Target, a DUF1127 domain-containing protein from Deinococcus: MTSRTRTDRLRLRNALWQQLRTTEPGAAGFEQTLARLADLTGWDRARILAGLGLTEPDLTTRSLPARRGG

Starting nanobody, numbered sequentially along the chain: EVQLLESGGGEVQPGGSLRLSCAASGFTDPDYDMSWYRQAPGKQREWVSIIMLDDLTYYAESVKGRFTISRDNAKNTLYLQMSSLRAEDTAVYYCARGKEDGMPFYSSDADYWGQGTLVTVKP

Predicted structure:
Amino acid sequence: MTSRTRTDRLRLRNALWQQLRTTEPGAAGFEQTLARLADLTGWDRARILAGLGLTEPDLTTRSLPARRGG
Amino acid sequence: EVQLLESGGGEVQPGGSLRLSCAASGFTDPDYDMSWYRQAPGKQREWVSIIMLDDLTYYAESVKGRFTISRDNAKNTLYLQMSSLRAEDTAVYYCARGKEDGMPFYSSDADYWGQGTLVTVKP
């Protein structure tokens, strides 16, 4: 991996990480950004969530508002 | 090999300031995430601050506005400027280099650590 390629990868990592930190869990784009960061870095989902101070129950709760039982 | 050496710790009165330094050797690539951690007696080590590529920086909430992380890539040295120090800032401070594939803010994802420098803020 060349120095320029590593630098580009790190800039993308930083951008995705910063985007996740400013995106509300459950909002549009959160899951896509998380998946992109995981794909780029090899970090698993649970670890990324823990770094944001979140857990899967937090996201399950946040992802339910679009489906409301009556 | 890779070595990190902290200095600048000491005793200080509340409200005082200190500047910690971390001299790095064995690598010169500025792409590595560099961090400060601290450990107070009887407590778990906690993250304090990080500086990433292009000088992107983050701080723990407990130090935001009082501490400034920086680095001088020509001198291969990481700094932590501490001001408005409080008794709860008393700890051994460590610099650390993040693993190339490590996640920021996690001590388990640092591959090299300094020996630590003691900061004591008198009550």

All structures and outcomes came from computational prediction, and nothing was measured at the bench.

## Trial 1: D31S, Y32H, Y106H

In the starting nanobody, the first baseline, D31 formed a salt bridge with target R6, hydrogen-bonded to T7 and lay against L10. Binder Y32 grazed target R6, and binder Y106 rested on target A50. The variant was predicted to bind worse. It could not be placed reliably on the target, so contacts did not explain the drop.

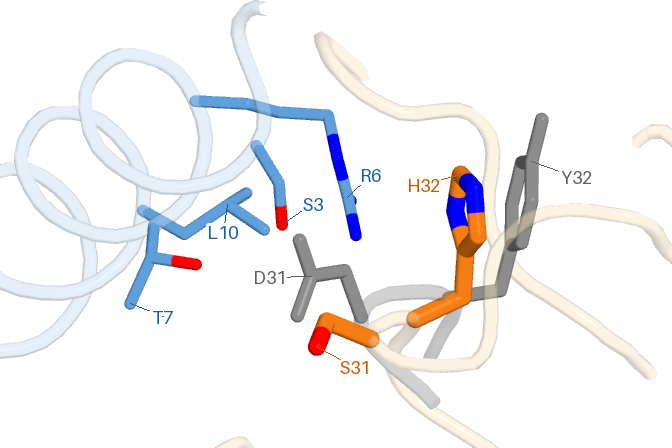
D31S and Y32H beside target S3, R6, T7 and L10, with old side chains gray, new ones orange and target residues blue. In every panel, a dashed line is a polar contact in that particular model; the description keeps to bonds found in a majority of the models.

## Trial 2: L53H, D54Q

In CDR2, L53 sat against target T7 and L10, while D54 paired with target R11. The variant scored below the baseline. No dependable pose emerged. Making a hydrophobic contact polar or removing a charge pair could each have been responsible.

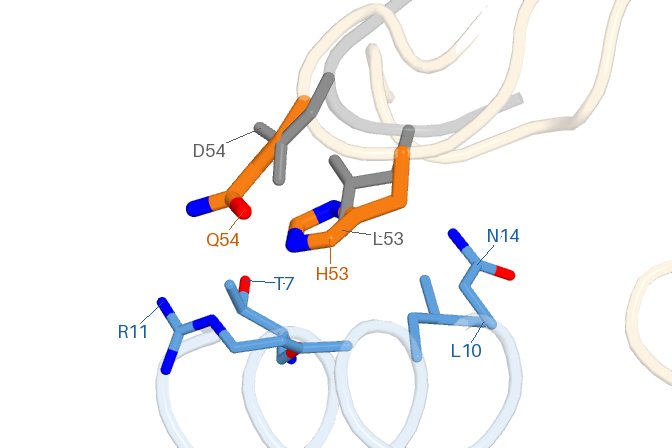
L53H and D54Q with target T7, L10, R11 and N14.

## Trial 3: P30G, L53F

P30 in CDR1 had no lasting target contact, and L53 touched target T7 and L10. Together, the changes were predicted to diminish binding. The placement became uncertain; glycine may have loosened CDR1, or phenylalanine may have fitted the target helix poorly.

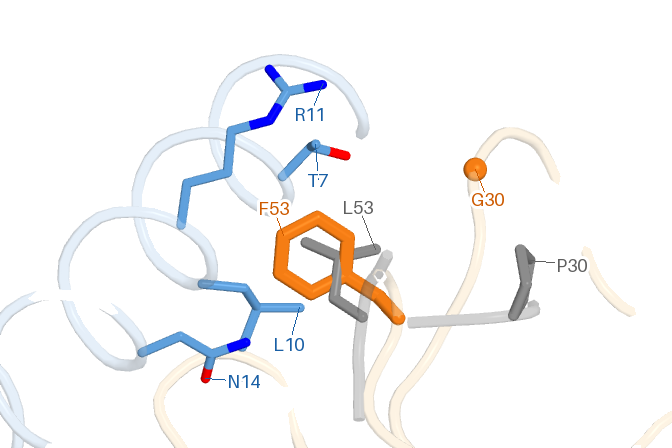
L53F and P30G, shown with target T7, L10, R11 and N14.

## Trial 4: Y32H

This time Y32, which only brushed target R6, was changed alone. The variant scored level with the baseline and was not kept. H32 made no steady contact, suggesting that the tyrosine contributed little in this design.

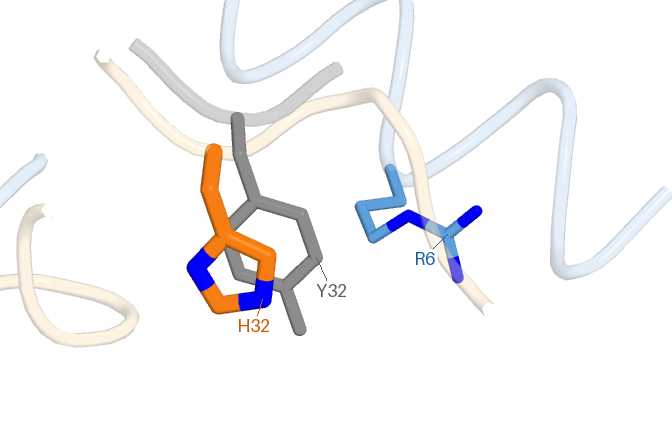
Y32H near target R6.

## Trial 5: D29Y, D31Q, L53N

Binder D29 and D31 formed salt bridges with target R6, and both D31 and L53 touched target T7 and L10. Predicted binding was worse. Without a trustworthy pose, the loss of CDR1's negative charges could not be separated from the loss of the leucine.

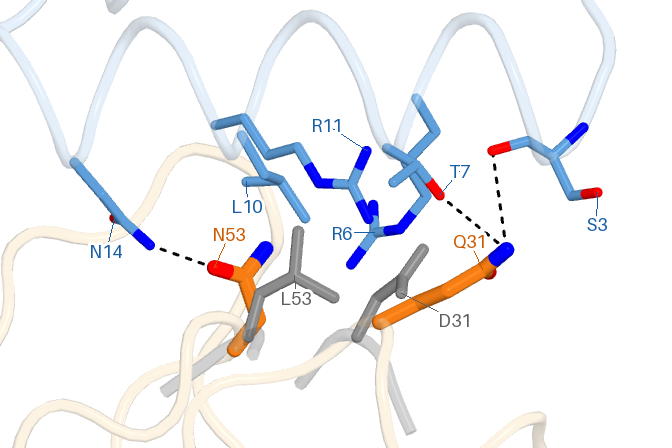
L53N and D31Q with target residues including R6, T7 and L10.

## Trial 6: F105W

F105 in CDR3 lay against target W17. Tryptophan left predicted binding about the same, and the baseline stood. W105 kept that contact and also reached target G51, so the site apparently had room for a larger ring without rewarding it.

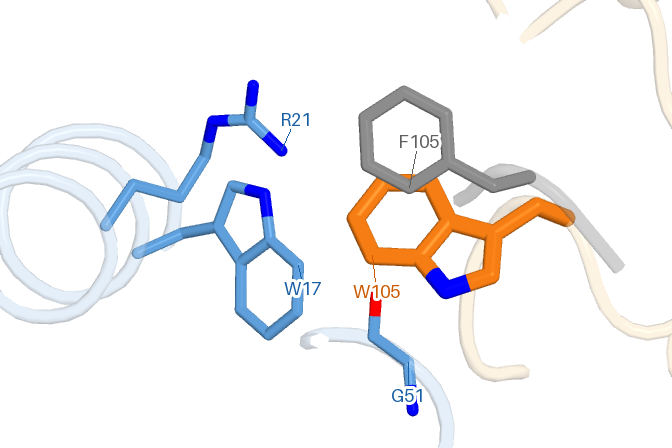
F105W with target W17, R21 and G51.

## Trial 7: Y58E, F105Y

Y58 in CDR2 leaned on target R21, and F105 on target W17. The pair scored about even with the baseline and was not carried forward. E58 formed a salt bridge with target R21, while Y105 hydrogen-bonded to the same arginine and stayed on W17. These polar bonds may only have repaid the cost of shedding water.

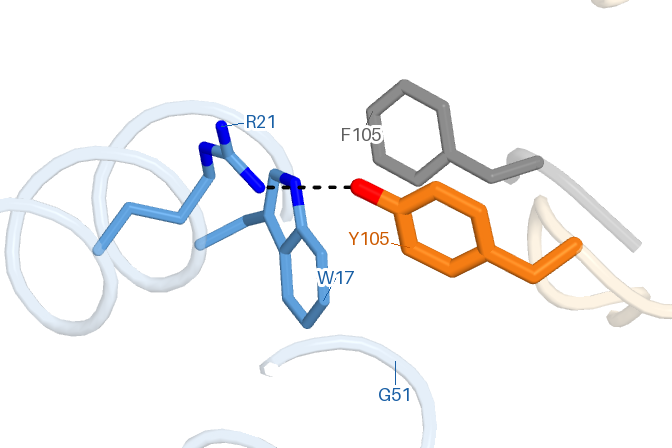
F105Y beside target W17, R21 and G51.

## Trial 8: L53W

Only L53, nestled against target T7 and L10, was changed. Tryptophan there was predicted to diminish binding. The nanobody no longer had a reliable placement, which suggested that this patch of helix suited leucine's shape better than a bulky ring.

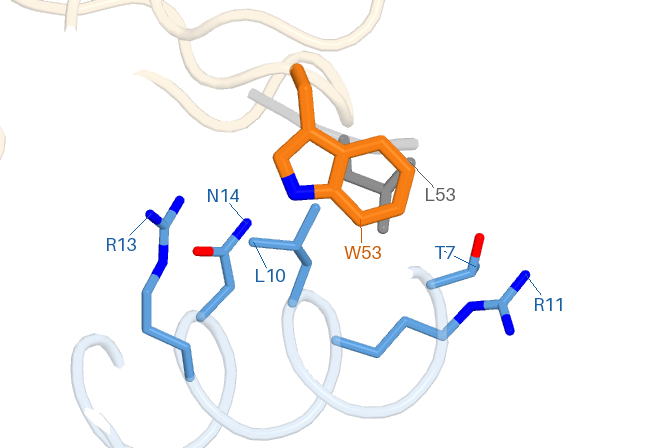
L53W with target T7, L10, R11, R13 and N14.

## Trial 9: D33S, E100D, G102N

Binder D33 and E100 formed salt bridges with target R13 and R6, respectively, and G102 skimmed target R13 and W43. Predicted binding hardly moved, so the baseline stayed.

Those salt bridges disappeared, as did the packing of D31 on target L10 and of M103 on target R47. However, N102 hydrogen-bonded to target W43, and the backbone hydrogen bond involving D101 switched from target W43 to R13. Gains and losses plausibly cancelled.

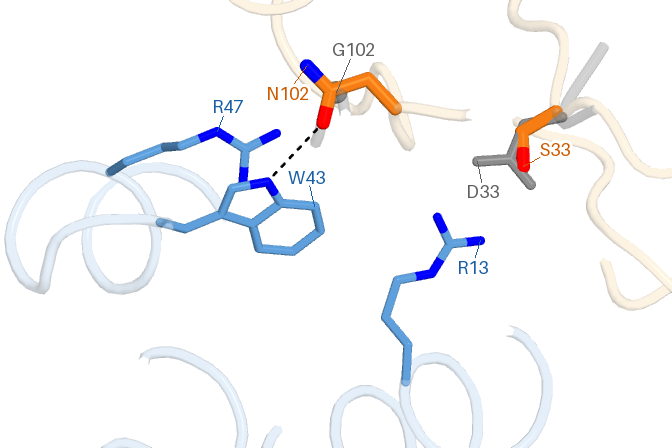
G102N and D33S with target R13, W43 and R47.

## Trial 10: D29T, L53F, E100M

Binder D29 and E100 both paired with target R6, while L53 covered target T7 and L10. This combination scored below the baseline. Its pose was unresolved. L53F, shared with trial 3, was a suspect, although the lost charges could also have mattered.

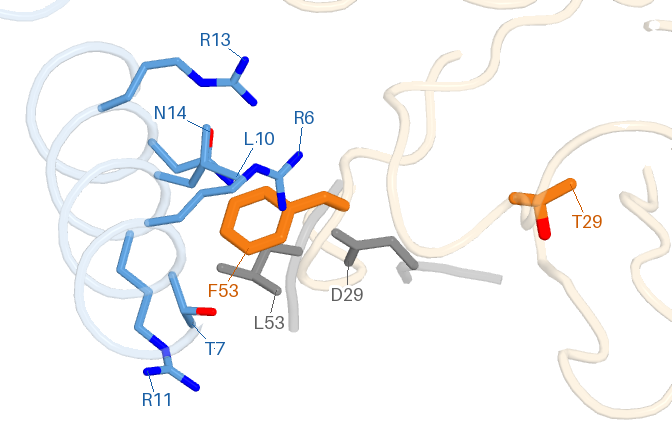
L53F and D29T with target residues including R6, T7 and L10.

## Trial 11: D54F, Y106Q

D54 made a salt bridge with target R11, and Y106 touched target A50. The variant was predicted to bind worse. No clear binding position remained. Leaving target R11 without its acidic partner was one possible cause, but neither change was tested alone.

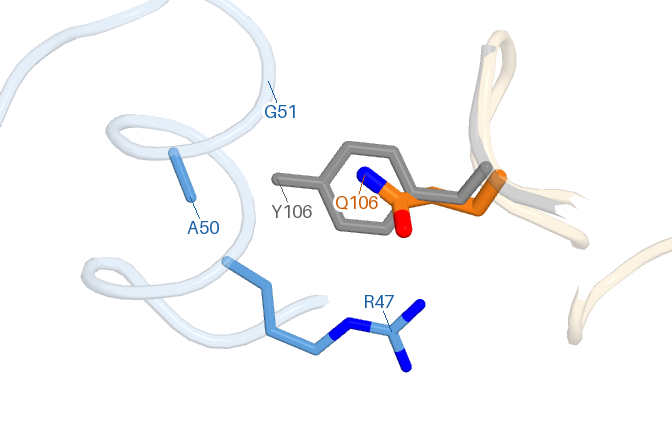
Y106Q near target R47, A50 and G51.

## Trial 12: S108D, D109G

In CDR3, S108 had no steady partner, while its neighbour D109 formed a salt bridge with target R47. The changes were predicted to boost binding, and both entered the baseline.

D108 took over the salt bridge, and G109 made no lasting contact. The acid may have met the arginine at a better angle from its new position, or glycine may have let the loop relax.

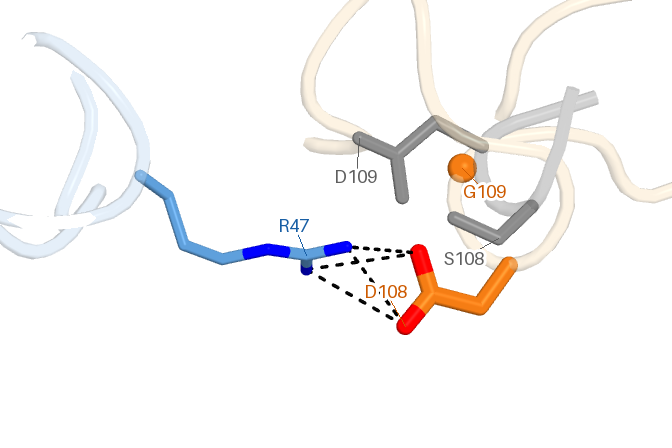
S108D and D109G with target R47.

## Trial 13: Y58N, D108S

In the new baseline, Y58 lay against target W17 and R21 and hydrogen-bonded to Q18, while D108 paired with target R47. The variant scored far below that baseline.

N58 only grazed target R21, S108 had no steady contact, and Y106 came away from target R47. With glycine at 109, neither position now offered that arginine an acid. The large drop probably reflected weakening at separate sites at once.

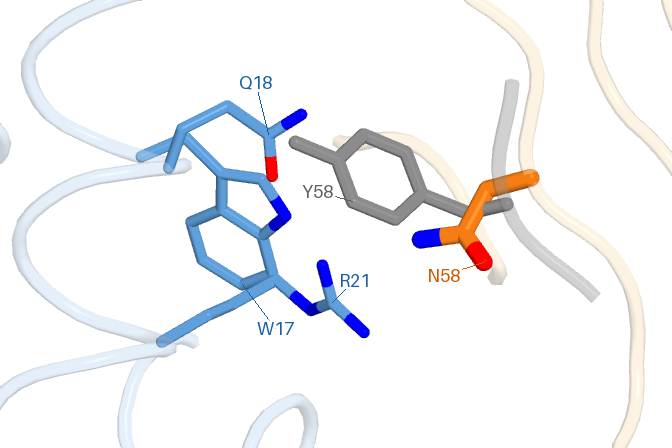
Y58N with target W17, Q18 and R21.

## Trial 14: M103Y

M103 in CDR3 sat among target W43, R47 and I48. With tyrosine there, the nanobody was predicted to bind better and became the baseline.

Y103 still packed against target W43 and R47, though not I48, and hydrogen-bonded to the backbone of target R47 and G51. Binder Y106 gave up its own bonds to those residues, and Y32 settled onto target R6. Tyrosine likely helped by combining a ring for packing with a hydroxyl that could anchor it to the backbone.

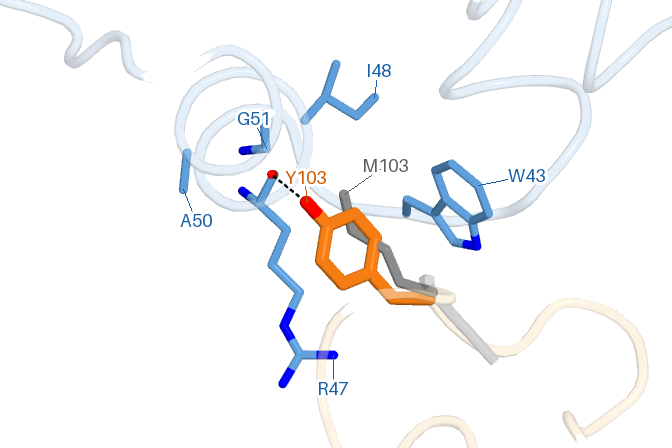
M103Y among target W43, R47, I48, A50 and G51.

## Trial 15: D31A, L53M, D108S

D31 hydrogen-bonded to target T7, L53 touched target T7, L10 and R11, and D108 paired with target R47. The changes were predicted to diminish binding sharply. No credible pose was available to inspect. Replacements of L53 and D108 had both featured in earlier drops, making them the likelier causes.

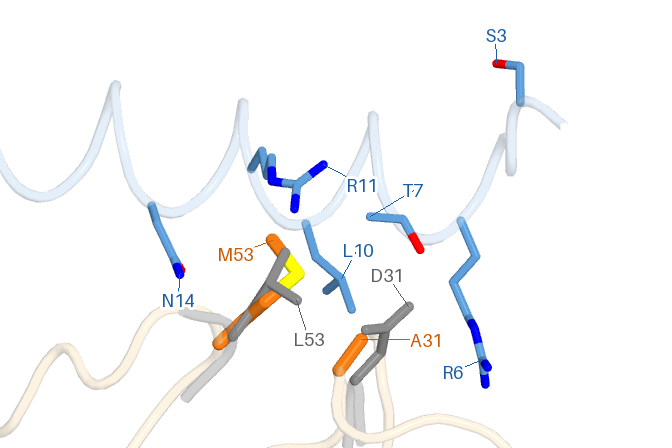
L53M and D31A with target residues including T7, L10 and R11.

## Trial 16: G102W

G102 in CDR3 made only glancing contact with target W43. The tryptophan variant scored below the baseline. Despite its size, W102 still only skimmed that residue, while hydrogen bonds from D31 to target T7 and from Y58 to target Q18 vanished. The bulk may have nudged the nanobody out of position without adding useful packing.

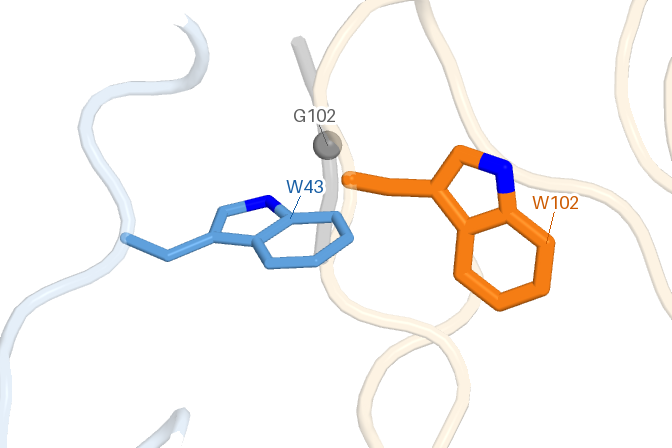
G102W beside target W43.

## Trial 17: D31M, Y58Q, Y106K

D31 hydrogen-bonded to target T7. Y58 rested on target W17 and R21 and bonded to Q18, and Y106 lay along target R47. The variant scored above the baseline, and all three changes were carried forward.

M31 had no steady contact, and K106 still lay along target R47. Q58 packed against target W17 and hydrogen-bonded both to it and to the backbone of target G51. Elsewhere, Y32 reached target L10, M52 met target N14, and L53 traded its contact with target R11 for a backbone hydrogen bond with N14. Glutamine's reach and a subtle reseating on the helix may have helped, but no change could be credited alone.

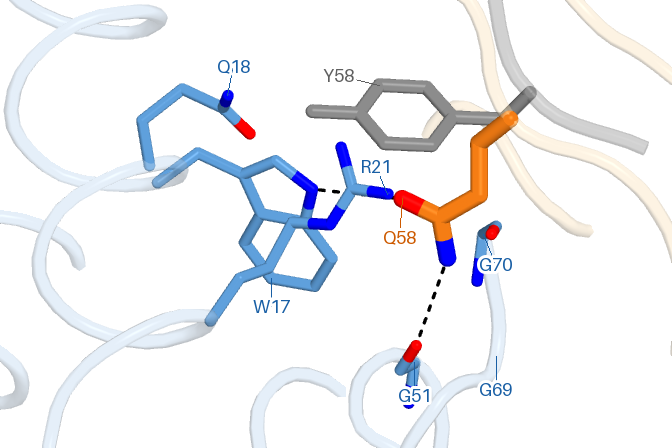
Y58Q with target residues including W17, Q18, R21 and G51.

## Trial 18: Y32D

By now, Y32 hydrogen-bonded to target S3 and packed against R6 and L10. With aspartate, the nanobody was predicted to bind far worse.

D32 gained a salt bridge with target R6 and still touched L10, but the bond to S3 was gone, as was the distant pairing of D108 with target R47. A new charge pair apparently could not replace the ring's role in seating the nanobody. Histidine, tolerated in trial 4, had kept a ring and was tried when this position made little contact.

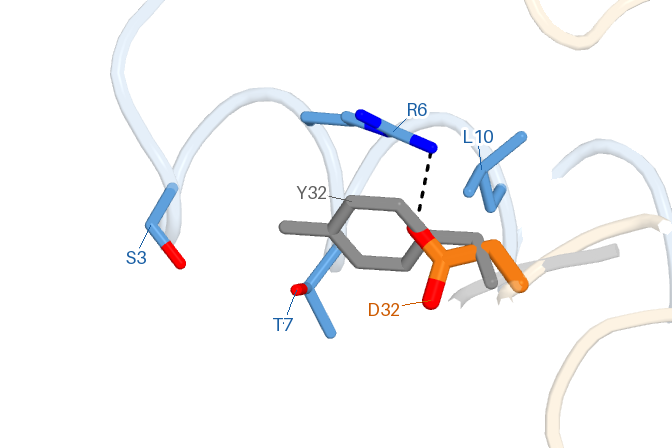
Y32D with target S3, R6, T7 and L10.

## Trial 19: D33E, L53M, L56Q

D33 paired with target R13, L53 contacted target T7, L10 and N14, and L56 lay against target N14 and Q18. The variant scored far below the baseline. Its placement was too uncertain to reveal new contacts. The result matched other replacements of L53, though the longer acid or the loss of L56 could have contributed.

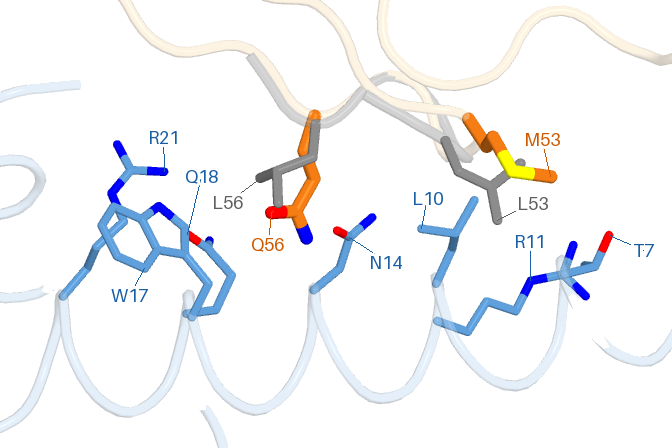
L53M and L56Q, overlaid on the baseline's pose, with target residues including T7, L10, N14 and Q18.

## The resulting design

The best design was the one from trial 17: EVQLLESGGGEVQPGGSLRLSCAASGFTDPMYDMSWYRQAPGKQREWVSIIMLDDLTQYAESVKGRFTISRDNAKNTLYLQMSSLRAEDTAVYYCARGKEDGYPFKSDGADYWGQGTLVTVKP

It carried D31M, Y58Q, M103Y, Y106K, S108D and D109G. It was predicted to bind far better than the starting nanobody, with moderate confidence in the modelled interface.

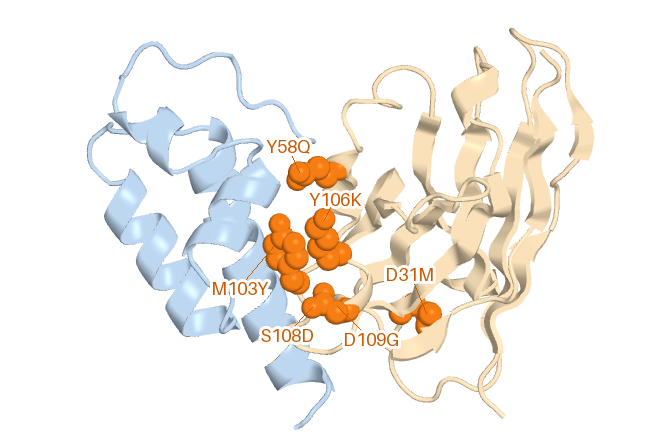
The whole final complex, with the target pale blue, the binder pale orange and side chains that differ from the start as orange spheres.

## What the predictions favored

Along the target helix running from S3 to R21, the predictions favored close packing flanked by acids. Binder L53 covered target T7 and L10, and every variant that replaced it scored lower, although only tryptophan was tested alone. An aromatic Y32 lay against target R6 and L10, while M52 and L56 met target N14. Binder D33 and D54 paired with target R13 and R11, and E100 and D101 with target R9. Not every acid was needed: D31 and D33 were each replaced in a combination with no predicted penalty.

Around target W17, the best design used glutamine at binder position 58 and an aromatic ring at 105, where the type of ring seemed to matter little. At target W43, R47 and G51, the predictions favored tyrosine at 103 for packing and backbone hydrogen bonds, and aspartate at 108, with glycine beside it, to pair with the arginine.

They argued against replacing L53, putting a bulky ring at 102 or swapping Y32 for a short acid. On evidence from combined changes only, they also disfavored removing the charge at 54 and leaving target R47 without an acidic partner.